Designing a minibinder against a Leptospira leucine-rich repeat protein

A tryptophan sits among the strands of this leucine-rich repeat protein from Leptospira, sharing the binding site with a phenylalanine and several acidic side chains. The site also takes in a largely hydrophobic helix near the start of the target's chain. Facing it is a helical minibinder of 71 residues. None of the binders here has been made or tested, so the structures and the effects on binding are all predictions.

Target sequence: MKIMNLQKIGTLIFLCFLSQLKAEEKGHYQNLTKALKNPTDVQTLDLSNNKLITLPKEIGQLKELEWLSLSKNQLKTLPKEIETLKKLEELFLDDIPVLKSQEKKIQKLLPKAQIDFIEIKK

Starting binder: NDEEVRGLSPELQELSRRLRRYVKVIILRVRNQGDVGAIIEAIEHVLAMLEKYGATDAEKDIVLRAVRDAL

Predicted starting complex, target first:
Amino acid sequence: MKIMNLQKIGTLIFLCFLSQLKAEEKGHYQNLTKALKNPTDVQTLDLSNNKLITLPKEIGQLKELEWLSLSKNQLKTLPKEIETLKKLEELFLDDIPVLKSQEKKIQKLLPKAQIDFIEIKK
Amino acid sequence: NDEEVRGLSPELQELSRRLRRYVKVIILRVRNQGDVGAIIEAIEHVLAMLEKYGATDAEKDIVLRAVRDAL
């Protein structure tokens, strides 16, 4: 296979987008302000590439959050309140070198979460 | 594909669930933000995770079909 056919898989994902995966994913948010208005509804939060310099402590209000991407932002730290996200299963910190250097500290705050620090090459 | 996934280890069944969620989030990002470059990044991420978990080629095919069919 089929690994050499990566563009075909990417094309399939794009075509599925075009072929009417139209239902808004329940519990999915891409805007922090909107997420904070409905905190118990938030299960996934995608803040990738949002030019974030800081993440406010109010992130700790998202008690049902299971999936969080902060990838491709300019964060230098994470607020301690992130440790209150007891249901967080996955955290993406890709392409944030300052946070990658803090990997052990961050993992101690979220010992059960899968935390990714991948540098994605284009 | 649910029946094929149930034949996998519990670890690979959980990975399949996580990859399905990851790909759906990427699709929503593409739809809502126009970030088509995220598609290539998603493919590389999925393959890296399958390699990290030591999936055989047959097991990779099962997981990838389950991800595709969930879309």

Each candidate is compared with the reference, meaning the best design so far, which at first is the starting binder.

The first candidate is Arg21Tyr, on the binder's second helix. Should it be adopted, the target is expected to be held more weakly. The arginine forms salt bridges with the target's Glu66 and Glu89 and rests against its Trp67. Tyrosine still meets Trp67, adds contacts with the target's His28 and Thr44, and hydrogen bonds to Glu66, but it carries no charge. The extra packing apparently does not repay the lost salt bridges, and Arg21 stays.

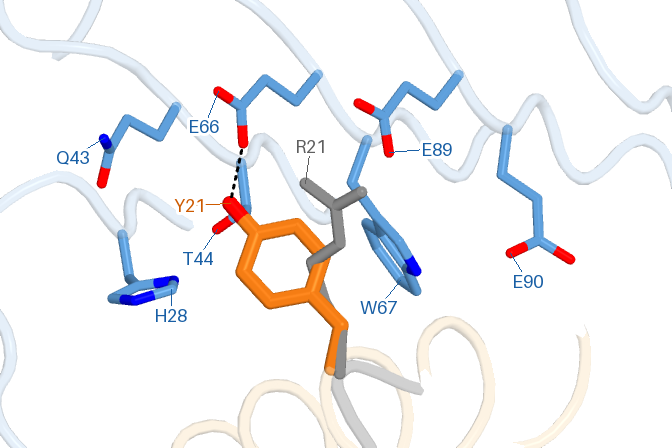
Arg21Tyr, with the old side chain in gray, the new one in orange, and target residues including Glu66, Trp67 and Glu89 in blue. Throughout, dashed lines are the polar contacts of just the one model drawn; some don't hold up in repeat predictions, and the text doesn't count them.

Under Arg29Leu, two turns along the same helix, the predicted affinity moves sharply downward. Arg29 makes a salt bridge with the target's Asp46 and a hydrogen bond to its Ser48. Leucine's side chain can do neither, which is a likely cause, although this candidate has no reliable bound structure to inspect. The reference is unchanged.

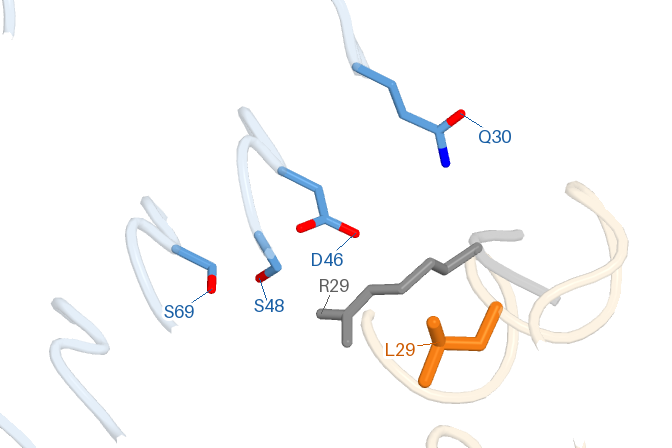
Arg29Leu, laid onto the earlier design's pose beside the target's Gln30, Asp46 and Ser48.

With Arg29Glu, modelled binding suffers badly, and again the binder cannot be placed with confidence. Glutamate would bring a negative charge to where arginine pairs with the target's Asp46, so repulsion is plausible. Simply being polar does not seem to be enough here, and the replacement is dropped.

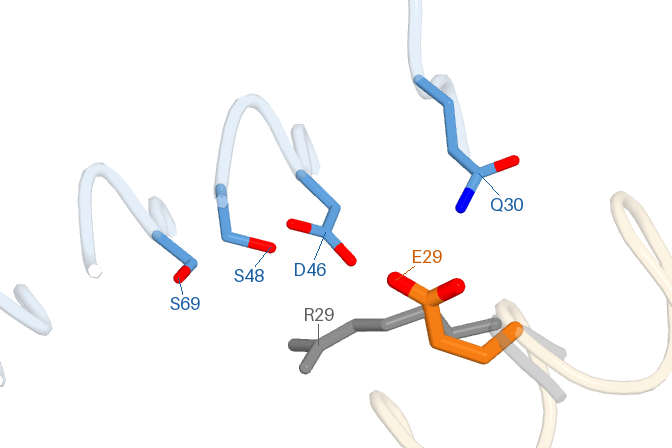
Arg29Glu, with the target's Gln30, Asp46, Ser48 and Ser69.

In the presence of Val25Pro, predicted binding appears greatly diminished. Val25 lies in the middle of the second helix, against the target's His28, Asp46 and Trp67. Proline lacks the backbone hydrogen that a helix needs for its hydrogen bonds, so it may distort the segment that also carries the binder's Arg21 and Arg29. No dependable complex is available to confirm this, and valine is kept.

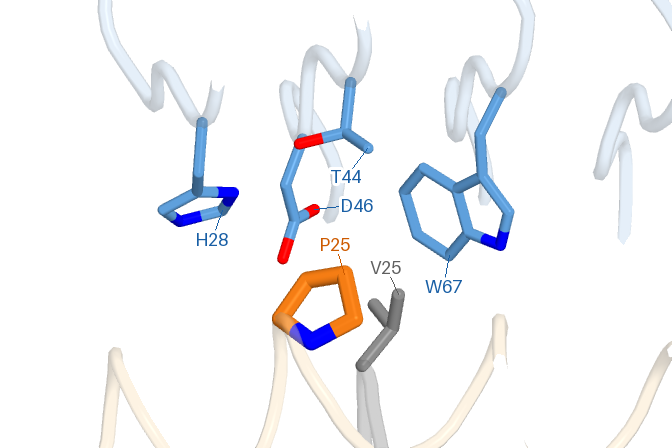
Val25Pro among the target's His28, Thr44, Asp46 and Trp67.

Should Arg31Ile be adopted, the target is predicted to be held about as tightly as before. Late in the second helix, the arginine leans on the target's Phe17, whereas isoleucine meets its Gln20 and the binder shifts position. One contact seems to stand in for the other, and the reference stays.

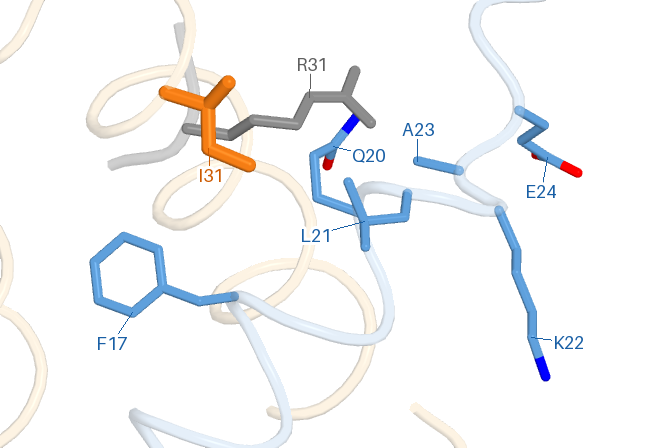
Arg31Ile near the target's Phe17, Gln20 and Leu21.

Under Asn32Gln, at the neighboring position, the computed affinity hardly moves. Both amides touch the target's Gln30 and hydrogen bond to it, so the longer side chain appears to do the same job. Elsewhere, the binder's His45 gains a hydrogen bond to the target's Asp94, and the binder's Met49 reaches the target's Asp116, without a clear benefit. Asparagine remains.

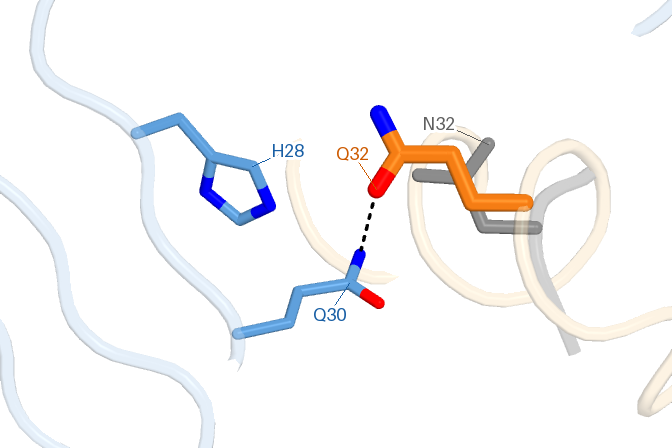
Asn32Gln beside the target's His28 and Gln30.

As for Arg29Tyr, predicted binding suffers heavily, and no trustworthy bound arrangement emerges. Tyrosine can donate a hydrogen bond, but it cannot replace the salt bridge to the target's Asp46. Hydrophobic, acidic and aromatic replacements all fare poorly here, which suggests that the position depends on arginine's positive charge and reach. The reference keeps Arg29.

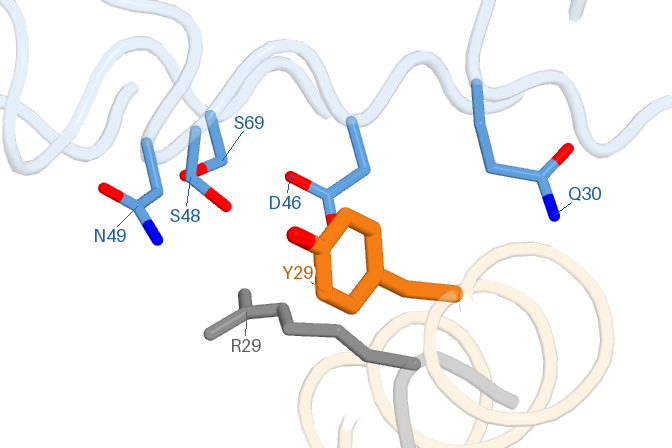
Arg29Tyr, with target residues including Asp46, Ser48 and Asn49.

In the presence of both Ile27Ala and Ala42Gly, modelled binding appears enhanced. Ile27, on the second helix, sits against Phe17 of the target's helix, while the smaller alanine only grazes the target's Cys16 and Gln20. Position 42, on the binder's third helix, has no lasting target contact as either residue. The binder shifts, perhaps because less bulk lets it settle more comfortably, but this comparison cannot credit either replacement alone. The candidate becomes the reference, carrying both forward.

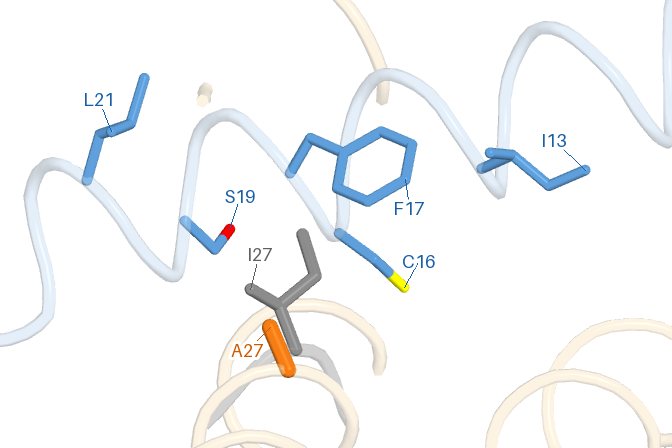
Ile27Ala facing the target's Ile13, Cys16 and Phe17.

Should Arg21Met and Ala27Leu be adopted together, a weaker hold on the target is expected. Methionine preserves the packing against the target's Thr44 and Trp67 and adds its Gln43, but gives up the salt bridge to its Glu66. Leucine puts bulk back at binder position 27, against the target's Phe17 and Gln20. The lost charge, the added size or both could be responsible, and neither replacement is kept.

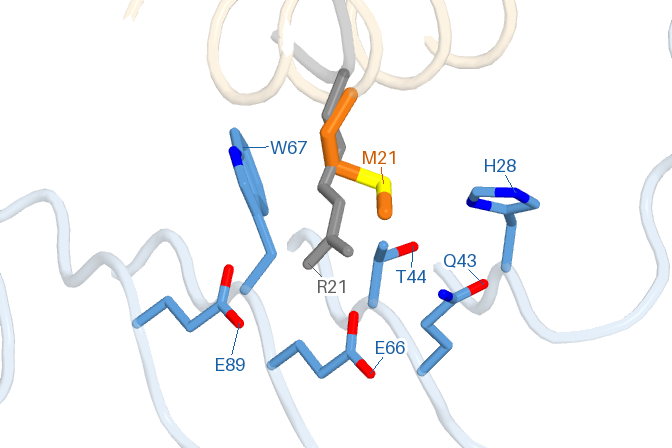
Arg21Met, with the target's Gln43, Thr44, Glu66 and Trp67.

Under Tyr22Phe, the predicted affinity stays about level. Either ring, projecting from the second helix, lies against the target's Phe92, so the tyrosine hydroxyl seems to add little. A new salt bridge between the binder's Lys52 and the target's Asp116 brings no evident gain, and the reference keeps tyrosine.

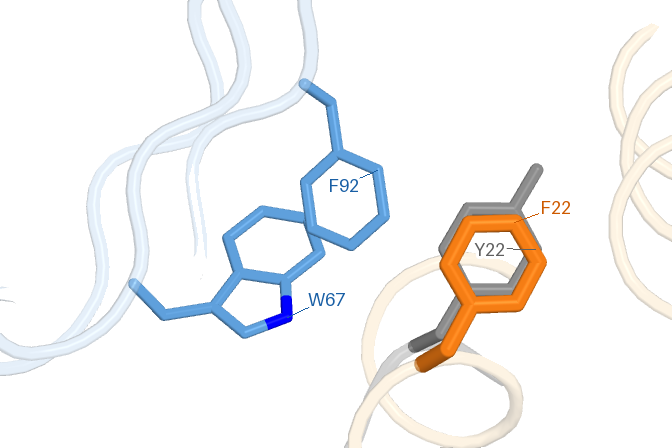
Tyr22Phe beside the target's Trp67 and Phe92.

With Ala27Leu alone, computed binding suffers. Leucine presses against the target's Cys16, which alanine only brushes, yet the fuller contact does not help. A small side chain may leave more room for the target's helix, and alanine stays. Since leucine is unfavorable by itself, the earlier pairing with Arg21Met says little about the methionine.

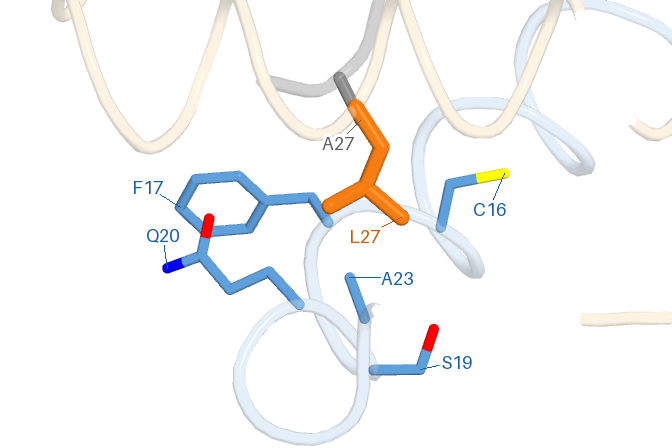
Ala27Leu near the target's Cys16, Phe17 and Gln20.

In the presence of Arg18Ala, predicted binding appears much diminished. Arg18, early in the second helix, stretches along the target's Glu90 and Gln114, while alanine scarcely reaches Glu90. The binder's Arg21 picks up a salbridge to that glutamate without making up the loss. Both length and positive charge probably matter beside this acidic patch, so Arg18 is retained.

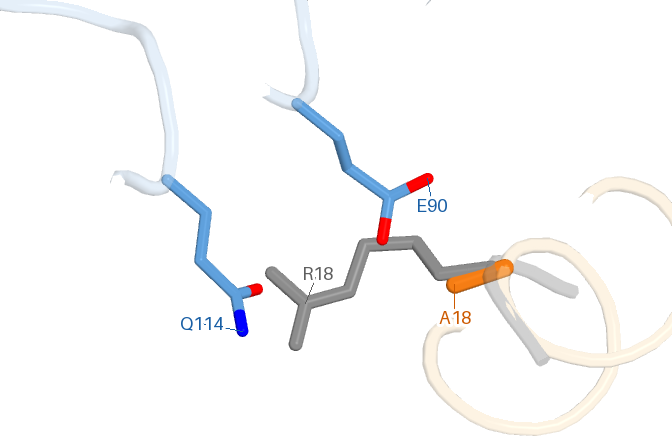
Arg18Ala, with the target's Glu90 and Gln114.

Should Ile26Arg be adopted, the target is predicted to be held more tightly. The isoleucine, in the middle of the second helix, has no consistent contact with the target. Arginine reaches across to form a salt bridge with the target's Asp46 and a hydrogen bond to its Ser48, plausibly putting an idle position to work. As the binder shifts, its Arg18 gains a salt bridge to the target's Asp116, its Tyr22 meets the target's Trp67, and its Val25 trades the target's His28 and Asp46 for Thr44. This candidate becomes the reference.

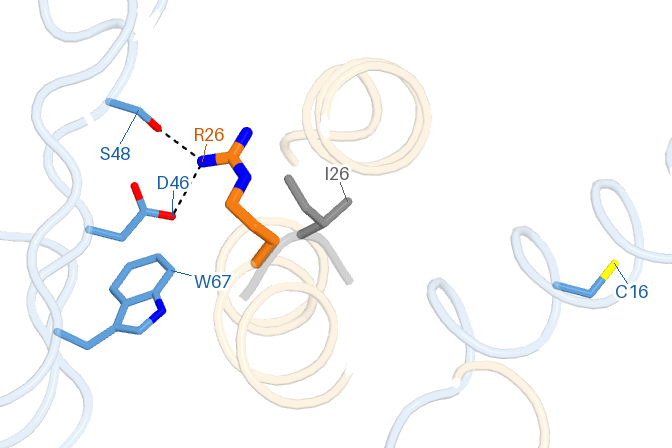
Ile26Arg, with the target's Asp46, Ser48 and Trp67.

Under Tyr22Val combined with Val25Tyr, the modelled affinity drops steeply. The pair swaps a large and a small side chain on adjacent helical turns. Valine at 22 still touches the target's Phe92 but loses its Trp67, while tyrosine at 25 keeps the target's Thr44 and Trp67 and adds its His28. The binder's Arg21 also loses Trp67 and exchanges its salt bridge with the target's Glu66 for one with Glu90. The swap may upset the fit around the tryptophan, though the two effects cannot be separated. Both replacements are set aside.

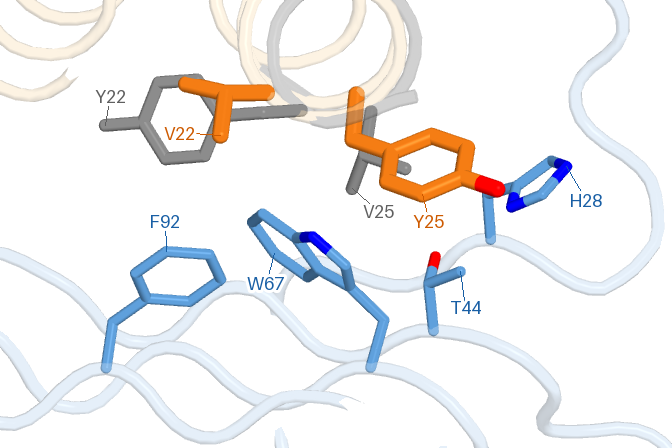
Tyr22Val and Val25Tyr among the target's His28, Thr44, Trp67 and Phe92.

For Arg18Gln together with Val25Phe, predicted binding suffers severely. In the reference, Arg18 forms salt bridges with the target's Glu90 and Asp116, and Val25 fits against the target's Thr44 and Trp67. Glutamine removes the charge, and phenylalanine may be too large for valine's place. Both ideas agree with earlier candidates, but with two changes and no credible bound structure, neither is established. The reference stands.

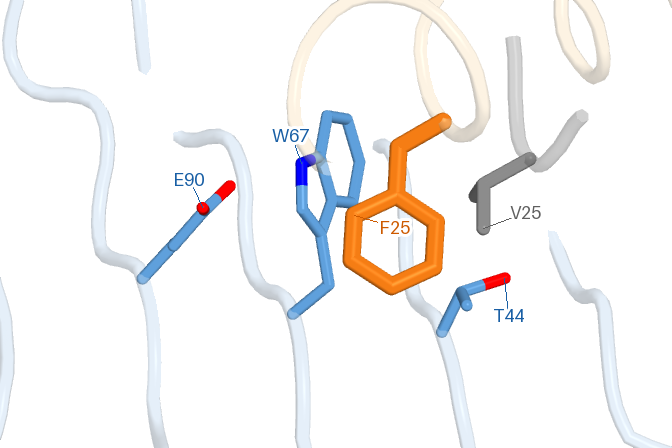
Val25Phe, with the target's Thr44, Trp67 and Glu90.

In the presence of Gly42Ala, computed binding appears enhanced. Neither residue keeps up a contact with the target. The binder's Arg26 gains packing against the target's Trp67, while the binder's Arg18 loses its salt bridges and its Glu41 loses one to the target's Lys72, so the contacts do not readily explain the result. Alanine favors helices more than glycine does and may steady the third helix. This candidate becomes the reference, restoring the starting residue and hinting that Ile27Ala was the useful half of the earlier pair.

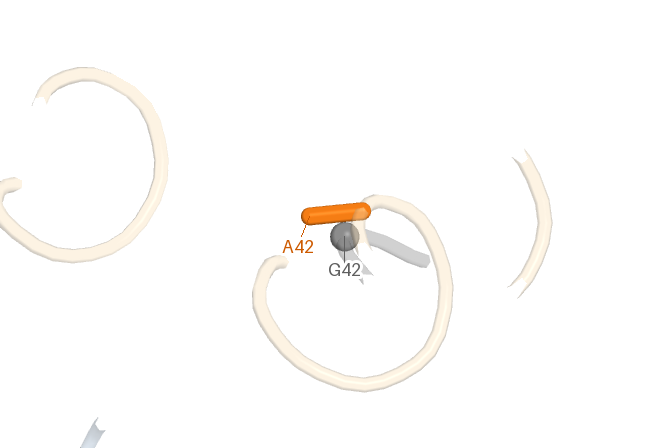
Gly42Ala, with no target residue close enough to be drawn.

Should Ile39Val be adopted, the target is expected to be held about equally well. Ile39, on the third helix, touches the target's Ile13, Cys16 and Phe17, and the shorter valine no longer reaches them consistently. That packing seems to contribute little by itself, but removing it gains nothing, so isoleucine stays.

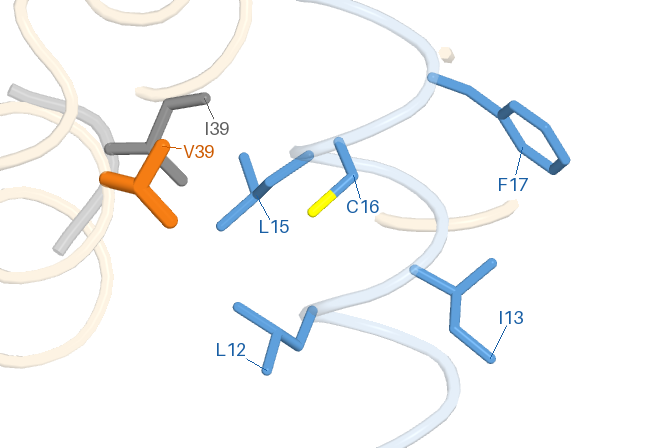
Ile39Val facing the target's Ile13, Cys16 and Phe17.

The best design of the series is the reference reached with Gly42Ala. It differs from the starting binder only by Ile26Arg and Ile27Ala, yet it is predicted to bind far better, and its interface is modelled with confidence.

Final binder: NDEEVRGLSPELQELSRRLRRYVKVRALRVRNQGDVGAIIEAIEHVLAMLEKYGATDAEKDIVLRAVRDAL

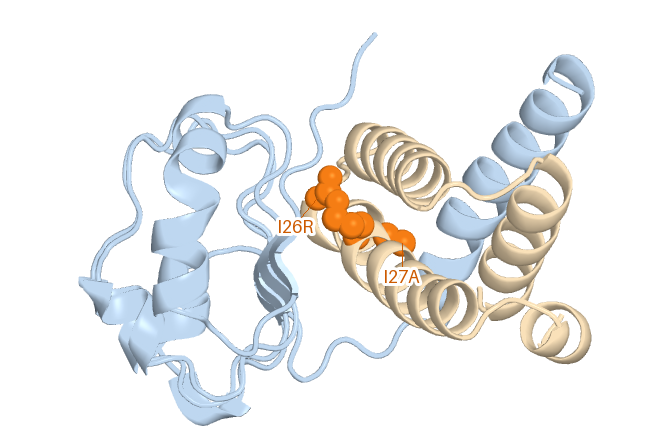
The whole final complex, with the target in pale blue, the binder in pale orange, and the side chains that differ from the start as orange spheres.

Against this target, the predictions favor a second helix that presents arginines to the acidic residues in and beside the strands. The binder's Arg26 and Arg29 converge on the target's Asp46 and Ser48, its Arg21 pairs with the target's Glu66 and Glu89, and its Arg18 lies along the target's Glu90 and Gln114. Around the target's Trp67 and Phe92, they favor a compact valine at binder position 25 and an aromatic ring at 22, where tyrosine and phenylalanine do about equally well. Alanine is preferred at 27, facing the target's helix, and at 42, within the binder's third helix. Binder positions 31, 32 and 39 each tolerate the one alternative tried.

The changes the predictions discourage are trading those arginines for neutral or acidic residues, putting proline into the main binding helix, and adding bulk at position 27. Large rings at 25 also look risky, although they appear only alongside other replacements. Extra contact alone is a poor guide here, and the favored designs match the target's charges while leaving room for a close fit.